# Recognition of a Micrococcaceae nucleotidyltransferase by an antibody Fv

The target is a nucleotidyltransferase from Micrococcaceae, possibly a single domain of it. Its site consists of β-strands and neighbouring loops, with exposed aromatic and charged side chains.

Target sequence: MTEPVEVLADPSGVPVRVQWHSRWYVVLGEPARWFQRRAWWLETSRAERGRQGLVSHKIWRLELRLEAAPAAQSRTVDVVHDVHSGRWRVVRVHE

Starting Fv: VH: EVQLVQSGAEVKKPGASVKVSCKASGYTFTDYNIHWVRQAPGQGLEWIGYILPAYGVTTYRRKFQGRVTMTADTSTSTVYMELSSLRSEDTAVYYCARRYGIDMALGYWGQGTLVTVSS VL: DVQVTQSPSSLSASVGDRVTITCRSSQSDDKGLANYNLSWYLHKPGKAPQLLIYEASNRASGVPDRFSGSGSGTDFTLTISSLQPEDFATYYCQQGSYQTRTFGQGTKVEIK

Folding the sequences together gives this model.
């Protein structure tokens, strides 16, 4: 299950701020990128044959801290950037 | 061009503190973390931690927690690393480094600062 | 904590030799996500480390074609196709994660 998210990136394209659940977060540290080994048919139940699903090969692992609450516990999420739409989605929330 | 220029060599006694500076140029200082890495004589590279200058946020390797403090001065584009309660095994060359690009690799390095701890 | 082990710890070689260094990382794939966050460095005494390879297989700018990297997950390889006099140095791999960097113990490449 995925959900949309707004991501602001630095000039190199690295996420630095994230709006998630209507709240702004700072990305702490330097995000790791993971490579997803998947075929489009495994990732998109909405896709029809002949229309490529928007498969990203790279997952960003972000540590997020609420901007408004510097003492709040940080949270780790995985996000993907859909290269065709330019949209970002949260694909995993870590405990 | 990205450059990281460090302060000069230091000689310290056990129990003292040392503060090494790293002045950055050629990029927007607040966009990138500055990492610190050291190499003791005859040893490999050892990562110490990093600071995000924009927010002053730091992460330290566990073994240095409590002895290392990193700060940033955005007005001079300079990061400082202070190591306290020095021991002889802290004798090393200390490097600052910045991320190469979008990846996690450290692509830009300072020239190194020799810190010698001896009685 | 992530463990990173290089092999061999040292080797002797001649100019022109093909050299292969391996790096094993305890940071593995995560639910179909492949670990590629491994980089390779060259380090000579008195000099700053030099980045050679990032994201397992990409050469950094200005790095000669004789250097190549491969691998993913836990096992990674640096290959020098034809060793040059300036390549006698210590080589380090580094596993990155969102909170830490871990260097391998190093591989010293010496002239035979």
């Amino acid at each position: 299950m995925t959900e949309p998210v707004e991501v602001l990136a630095d000039p190199s394209g690295v996420p630095v701020r994230v709006q998630w659940h209507s709240r702004w977060y700072v990305v702490l540290g330097e995000p790791a990128r993971w490579f997803q080994r998947r075929a489009w048919w495994l990732e998109t139940s909405r896709a029809e044959r002949g229309r490529q699903g928007l498969v990203s090969h790279k997952i960003w692992r972000l540590e997020l801290r609420l901007e408004a609450a510097p003492a709040a516990q940080s949270r780790t999420v995985d996000v993907v950037h859909d290269v065709h739409s330019g949209r970002w989605r949260v694909v995993r929330v870590h405990e | 061009e990205v450059q990281l220029v460090q302060s000069g060599a230091e000689v310290k006694k056990p129990g003292a503190s040392v503060k090494v500076s790293c002045k950055a140029s050629g990029y927007t200082f607040t966009d990138y973390n500055i990492h610190w890495v050291r190499q003791a004589p005859g040893q490999g590279l050892e990562w110490i931690g990093y600071i995000l200058p924009a927010y002053g946020v730091t992460t330290y390797r566990r073994k240095f927690q409590g002895r290392v403090t990193m700060t940033a001065d955005t007005s001079t584009s300079t990061v400082y690393m202070e190591l306290s309660s020095l021991r002889s095994e802290d004798t090393a060359v200390y490097y600052c480094a910045r991320r190469y690009g979008i990846d996690m690799a450290l692509g830009y390095w300072g020239q190194g600062t020799l810190v010698t701890v001896s009685s | 904590d992530v463990q990173v082990t290089q092999s061999p710890s040292s080797l002797s070689a001649s100019v022109g030799d093909r050299v292969t260094i391996t790096c094993r990382s305890s940071q593995s794939d995560d639910k179909g996500l492949a670990n590629y966050n491994l980089s390779w460095y060259l380090h000579k005494p008195g000099k700053a480390p030099q980045l050679l390879i990032y994201e397992a297989s990409n050469r950094a700018s200005g790095v000669p074609d004789r250097f190549s990297g491969s691998g993913s997950g836990t096992d990674f390889t640096l290959t020098i196709s034809s060793l040059q006099p300036e390549d006698f140095a210590t080589y380090y791999c580094q596993q990155g994660s969102y909170q830490t960097r871990t260097f391998g113990q190093g591989t010293k490449v010496e002239i035979k």

Antibody residues are marked HC (heavy chain) or LC (light chain), and unmarked residues belong to the target. Numbering is sequential along each chain. All structures and binding effects are computed estimates awaiting experimental confirmation. Each variant is made from, and compared with, the best design so far, called the incumbent.

## 1. LC N37P

Relative to the starting design, LC N37P makes the predicted interaction much weaker. The asparagine hydrogen-bonds to the backbone of target R33, a bond proline cannot donate. Proline may also distort CDR-L1, although the variant yields no reliable structure to check.

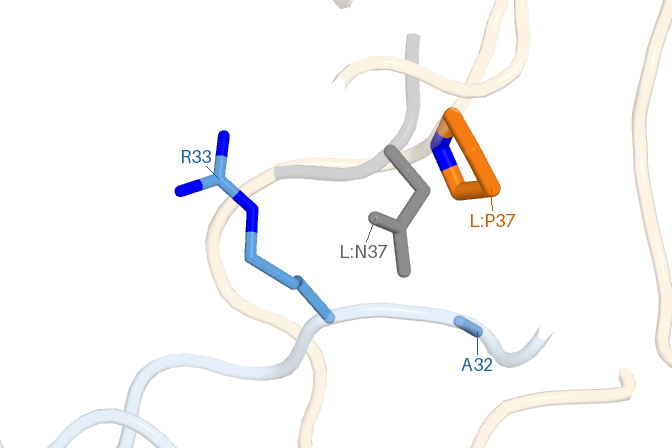
LC N37P beside target A32 and R33, with the old side chain gray, the new one orange and target residues blue. Each close-up shows one of several predicted models, with close polar atoms joined by dashes; a bond that most other predictions lack is treated as absent in the text.

## 2. HC Y32R/LC E55R

Due to HC Y32R/LC E55R, the modelled interaction is severely undermined. In the incumbent, HC Y32 hydrogen-bonds to target S12 and LC E55 forms a salt bridge with R33. The variant cannot be placed with confidence. Repulsion between LC R55 and target R33 is plausible, but either replacement could be responsible.

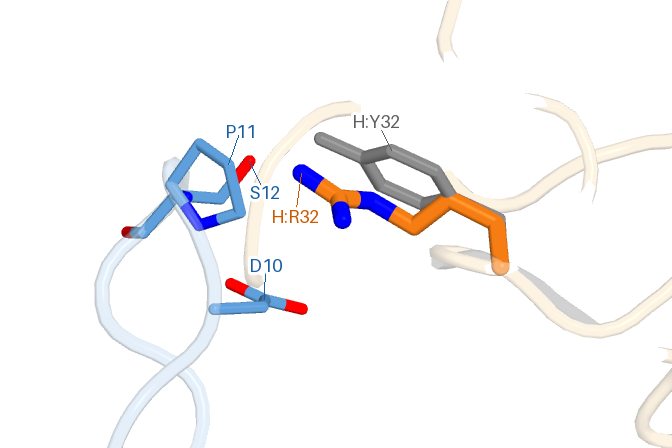
HC Y32R near target D10, P11 and S12, with the variant laid onto the incumbent's pose.

## 3. HC L52N

Under HC L52N, the interface is expected to become stronger, and this variant becomes the incumbent. Neither side chain at this CDR-H2 position makes lasting contact with the target, and HC R99 loses its salt bridge to E30. The contacts do not explain the gain.

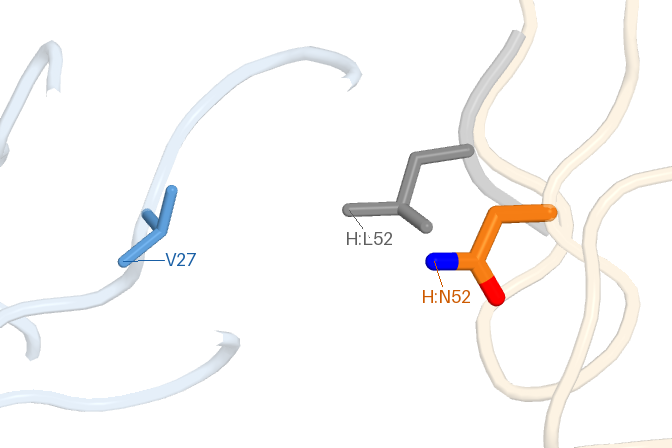
HC L52N with target V27.

## 4. LC Y98L

With LC Y98L, predicted binding stays put, and the incumbent is retained. Both residues at this CDR-L3 position lie against target E63 and make a backbone-to-backbone hydrogen bond with E30. These contacts apparently need no aromatic ring.

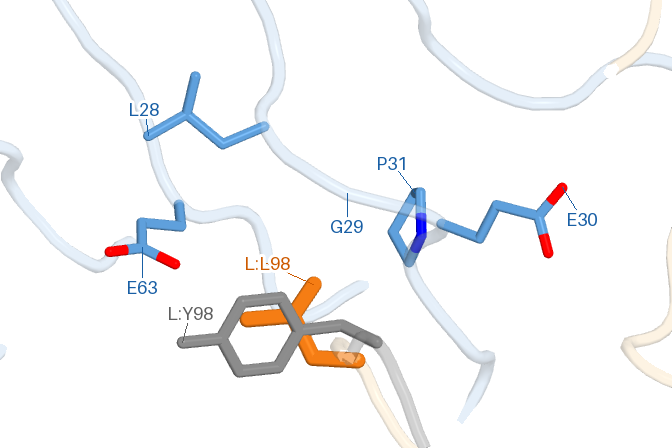
LC Y98L among target L28, G29, E30, P31 and E63.

## 5. LC D30E/LC Y98L

The computed verdict on LC D30E/LC Y98L is unfavorable. The longer acid in CDR-L1 still meets target W34 and pairs with R61, but LC L98 loses the backbone bond to target E30, and LC K31 its hydrogen bond to H94. Since LC Y98L alone is neutral, the added length of LC E30 probably carries the cost, by itself or together with the leucine.

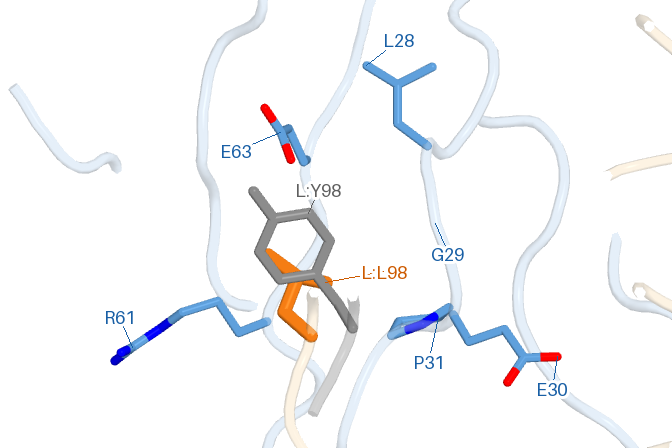
LC Y98L near target E30, P31, R61 and E63.

## 6. LC Q27K

Compared with the incumbent, LC Q27K weakens the predicted interaction. Both side chains rest against target W34, and HC Y50 gains contact with G29, so the contacts leave the decline unexplained. One possibility is that extra positive charge in CDR-L1 suits this arginine-rich surface poorly.

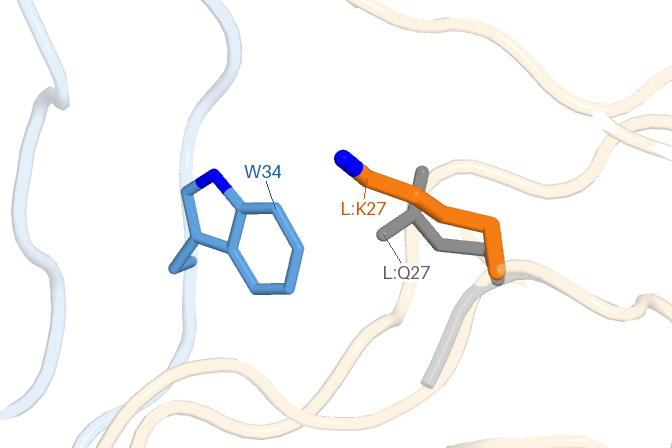
LC Q27K beside target W34.

## 7. HC I102P/LC L33Y

HC I102P/LC L33Y undermines the modelled interaction. In CDR-H3, proline keeps the isoleucine's contacts with target S12 and R33 but gives up G13 and W60. In CDR-L1, tyrosine retains W34, Q36 and I59 and adds F35, while LC D30 gains a salt bridge to R92. Lost hydrophobic packing may outweigh these additions, or the tyrosine may itself fit poorly.

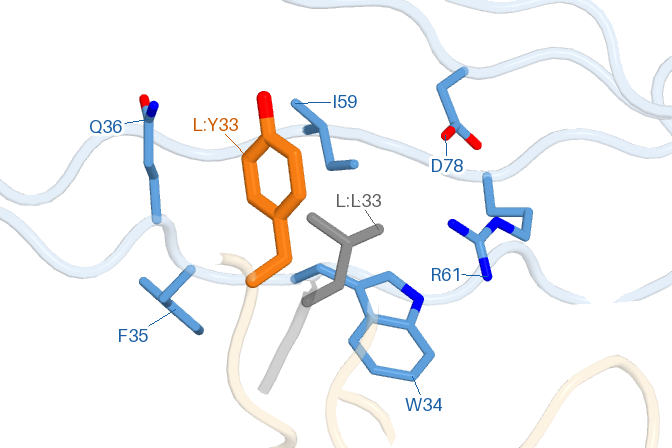
LC L33Y with target W34, F35, Q36 and I59.

## 8. LC R101S

Under LC R101S, the interface is expected to become neither stronger nor weaker, so the arginine stays. Serine gives up this CDR-L3 residue's salt bridge to target E30. Meanwhile HC H35 settles against E30, and HC N33 and HC Y50 hydrogen-bond to the G29 backbone, which may compensate.

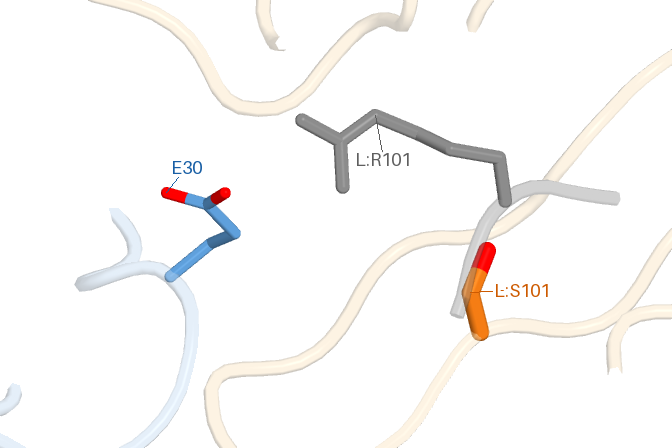
LC R101S beside target E30.

## 9. LC A34E/LC Y98E

Predicted binding goes up with LC A34E/LC Y98E, and both replacements are carried forward. LC E34 preserves the backbone hydrogen bond to target F35 and now also leans against that residue. LC E98 trades the tyrosine's contacts with E30 and E63 for P31 and A32, while HC R99 regains its bridge to E30. Added negative charge may complement the site's arginines, but neither replacement can be credited alone.

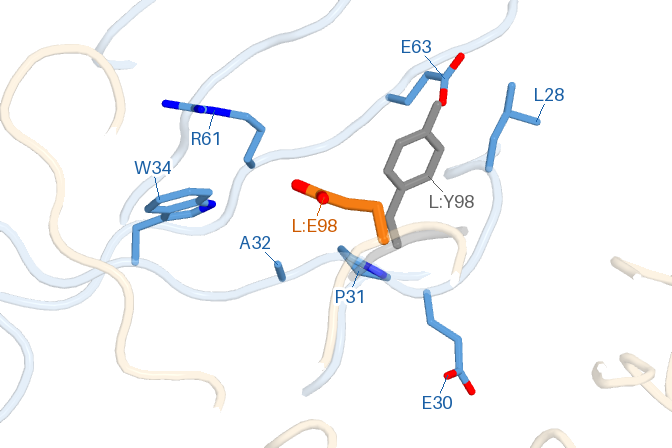
LC Y98E among target E30, P31, A32, W34, R61 and E63.

## 10. HC R99Y/LC Y36W

For HC R99Y/LC Y36W, the prediction is strongly unfavorable, and no dependable bound structure emerges. In the incumbent, HC R99 pairs with target D10 and E30 and lies against V14, while LC Y36 contacts F35. Tyrosine cannot reproduce the salt bridges of CDR-H3, and tryptophan may crowd CDR-L1. Either could account for the loss.

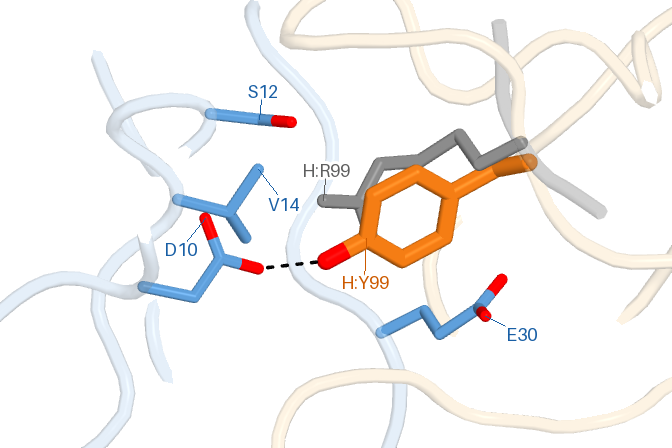
HC R99Y with target D10, S12, V14 and E30.

## 11. LC N37V/LC S97D

Relative to the incumbent, LC N37V/LC S97D makes the computed interaction weaker. Valine loses the hydrogen bond to the target R33 backbone, and the new CDR-L3 aspartate only grazes A32 and W34. LC D30 also loses its bridge to R61, despite gains nearby. Together with variant 1, this suggests that the LC N37 amide matters, though the aspartate may contribute.

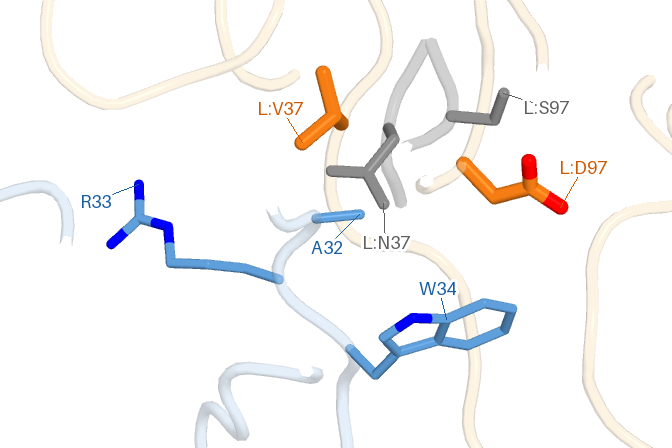
LC N37V/LC S97D near target A32, R33 and W34.

## 12. LC L33Y/LC E98L

Due to LC L33Y/LC E98L, the predicted interaction is greatly undermined. Tyrosine again adds contact with target F35, while LC L98 makes only glancing contacts where glutamate sits against P31 and A32. Both variants containing LC Y33 fare poorly, but neither separates it from its companion replacement.

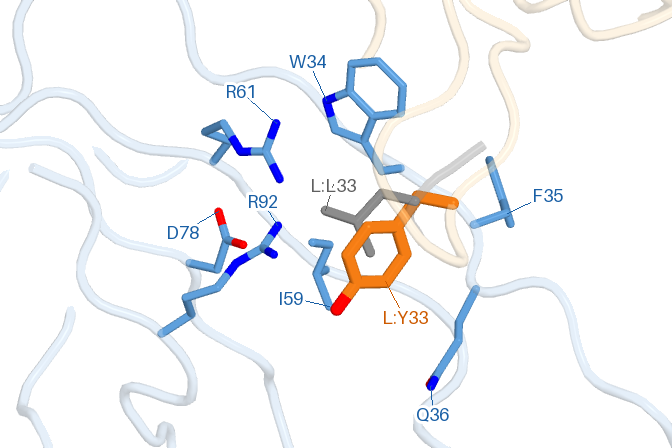
LC L33Y among target W34, F35, Q36, I59 and R92.

## 13. HC M104D

Under HC M104D, the interface is expected to become much weaker. This CDR-H3 methionine lies against target A32, whereas aspartate finds no stable partner. The short acid probably sacrifices nonpolar packing while bringing negative charge close to target E30.

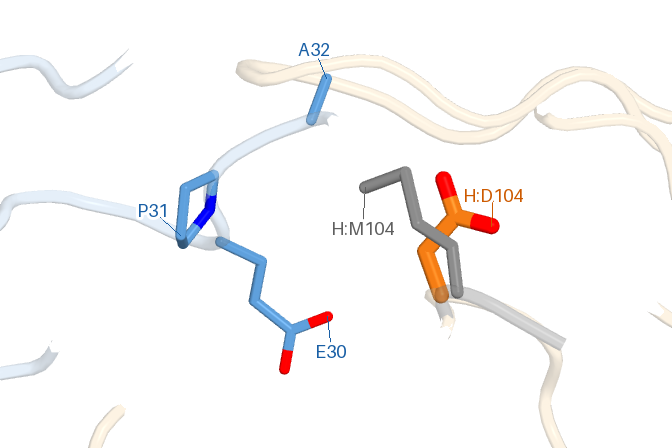
HC M104D beside target E30, P31 and A32.

## 14. HC V57N/LC E55D

With HC V57N/LC E55D, computed binding goes up, giving a new incumbent. HC position 57, in CDR-H2, has no persistent target contact before or after. The shorter CDR-L2 acid keeps its salt bridge to target R33 but lets go of K58. Elsewhere, LC N35 comes against W34 and LC E98 hydrogen-bonds to it. Better seating around W34 may explain the gain, which cannot be assigned to either replacement.

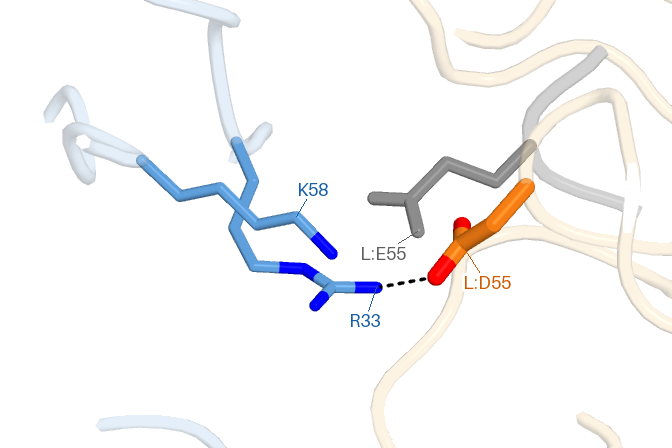
LC E55D with target R33 and K58.

## 15. HC D31N/LC E98F

The predicted effect of HC D31N/LC E98F on binding is unfavorable. Phenylalanine keeps contact with target A32 and reaches R61, L62 and T76, but forfeits the hydrogen bond to W34. In CDR-H1, asparagine only brushes P11. Broader packing apparently fails to repay the lost polar interactions, although removing either acid could matter.

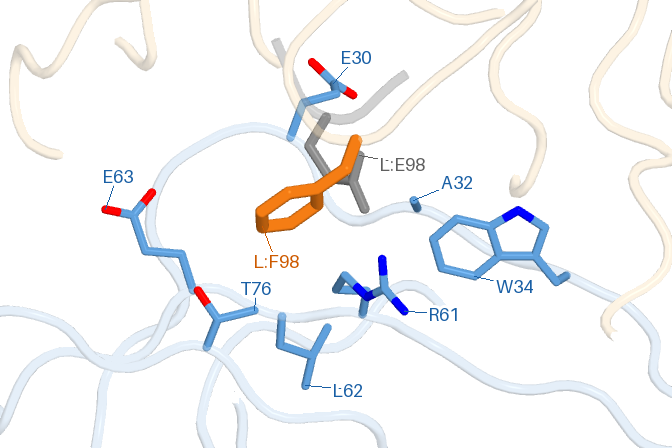
LC E98F among target A32, W34, R61, L62 and T76.

## 16. HC D31N/LC E34A

Against the incumbent, HC D31N/LC E34A makes the modelled interaction weaker. HC N31 holds its contact with target P11 this time. Alanine keeps the backbone bond to F35 but loses the salt bridge that LC E34 makes with R37 in this incumbent. That is a plausible cause, but HC D31N, shared with variant 15, cannot be excluded.

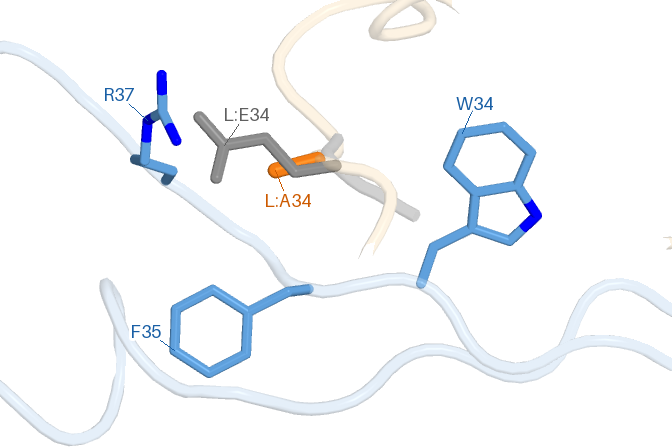
LC E34A beside target W34, F35 and R37.

## 17. LC D29S/LC E34K

LC D29S/LC E34K sharply undermines the predicted interaction. LC D29 has no stable target contact, and its serine replacement merely skims W34. LC K34 retains the backbone bond to F35 but loses both packing and charge pairing with R37. Together the replacements make CDR-L1 more positive, which probably repels that arginine.

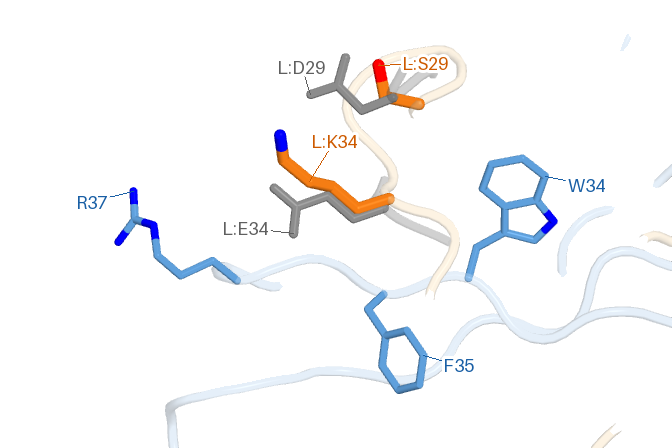
LC D29S/LC E34K near target W34, F35 and R37.

## What the target asks of a binder

The best design is variant 14, carrying HC L52N/HC V57N and LC A34E/LC E55D/LC Y98E. It is predicted to bind far better than the start, with moderate confidence in the modelled interface.

Final Fv: VH: EVQLVQSGAEVKKPGASVKVSCKASGYTFTDYNIHWVRQAPGQGLEWIGYINPAYGNTTYRRKFQGRVTMTADTSTSTVYMELSSLRSEDTAVYYCARRYGIDMALGYWGQGTLVTVSS VL: DVQVTQSPSSLSASVGDRVTITCRSSQSDDKGLENYNLSWYLHKPGKAPQLLIYDASNRASGVPDRFSGSGSGTDFTLTISSLQPEDFATYYCQQGSEQTRTFGQGTKVEIK

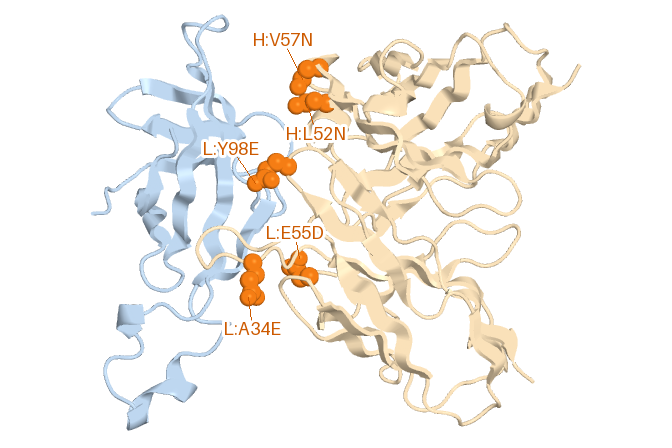
The final complex, with the target pale blue, the binder pale orange and side chains that differ from the start as orange spheres.

The predictions favor an acidic light chain facing the target's arginines: LC D30 at R61, LC E34 at R37 and LC D55 at R33. Hydrogen bonds follow the exposed strand, from LC N37 to the R33 backbone, LC E98 to W34, and the LC E34 backbone to F35. LC Q27, LC L33 and LC Y36 supply packing around W34.

On the heavy chain, they favor positive HC R99 near target D10, and hydrophobic HC I102 and HC M104 against W60 and A32, respectively. Asparagine is preferred to leucine at HC 52 despite making no lasting contact, while serine is tolerated at LC 101.

Single replacements argue against proline at LC 37, aspartate at HC 104 and lysine at LC 27. Paired replacements suggest, less firmly, avoiding a longer acid at LC 30, a bulky ring at LC 33, loss of the charge at HC 99, and positive charge at LC 34 or LC 55.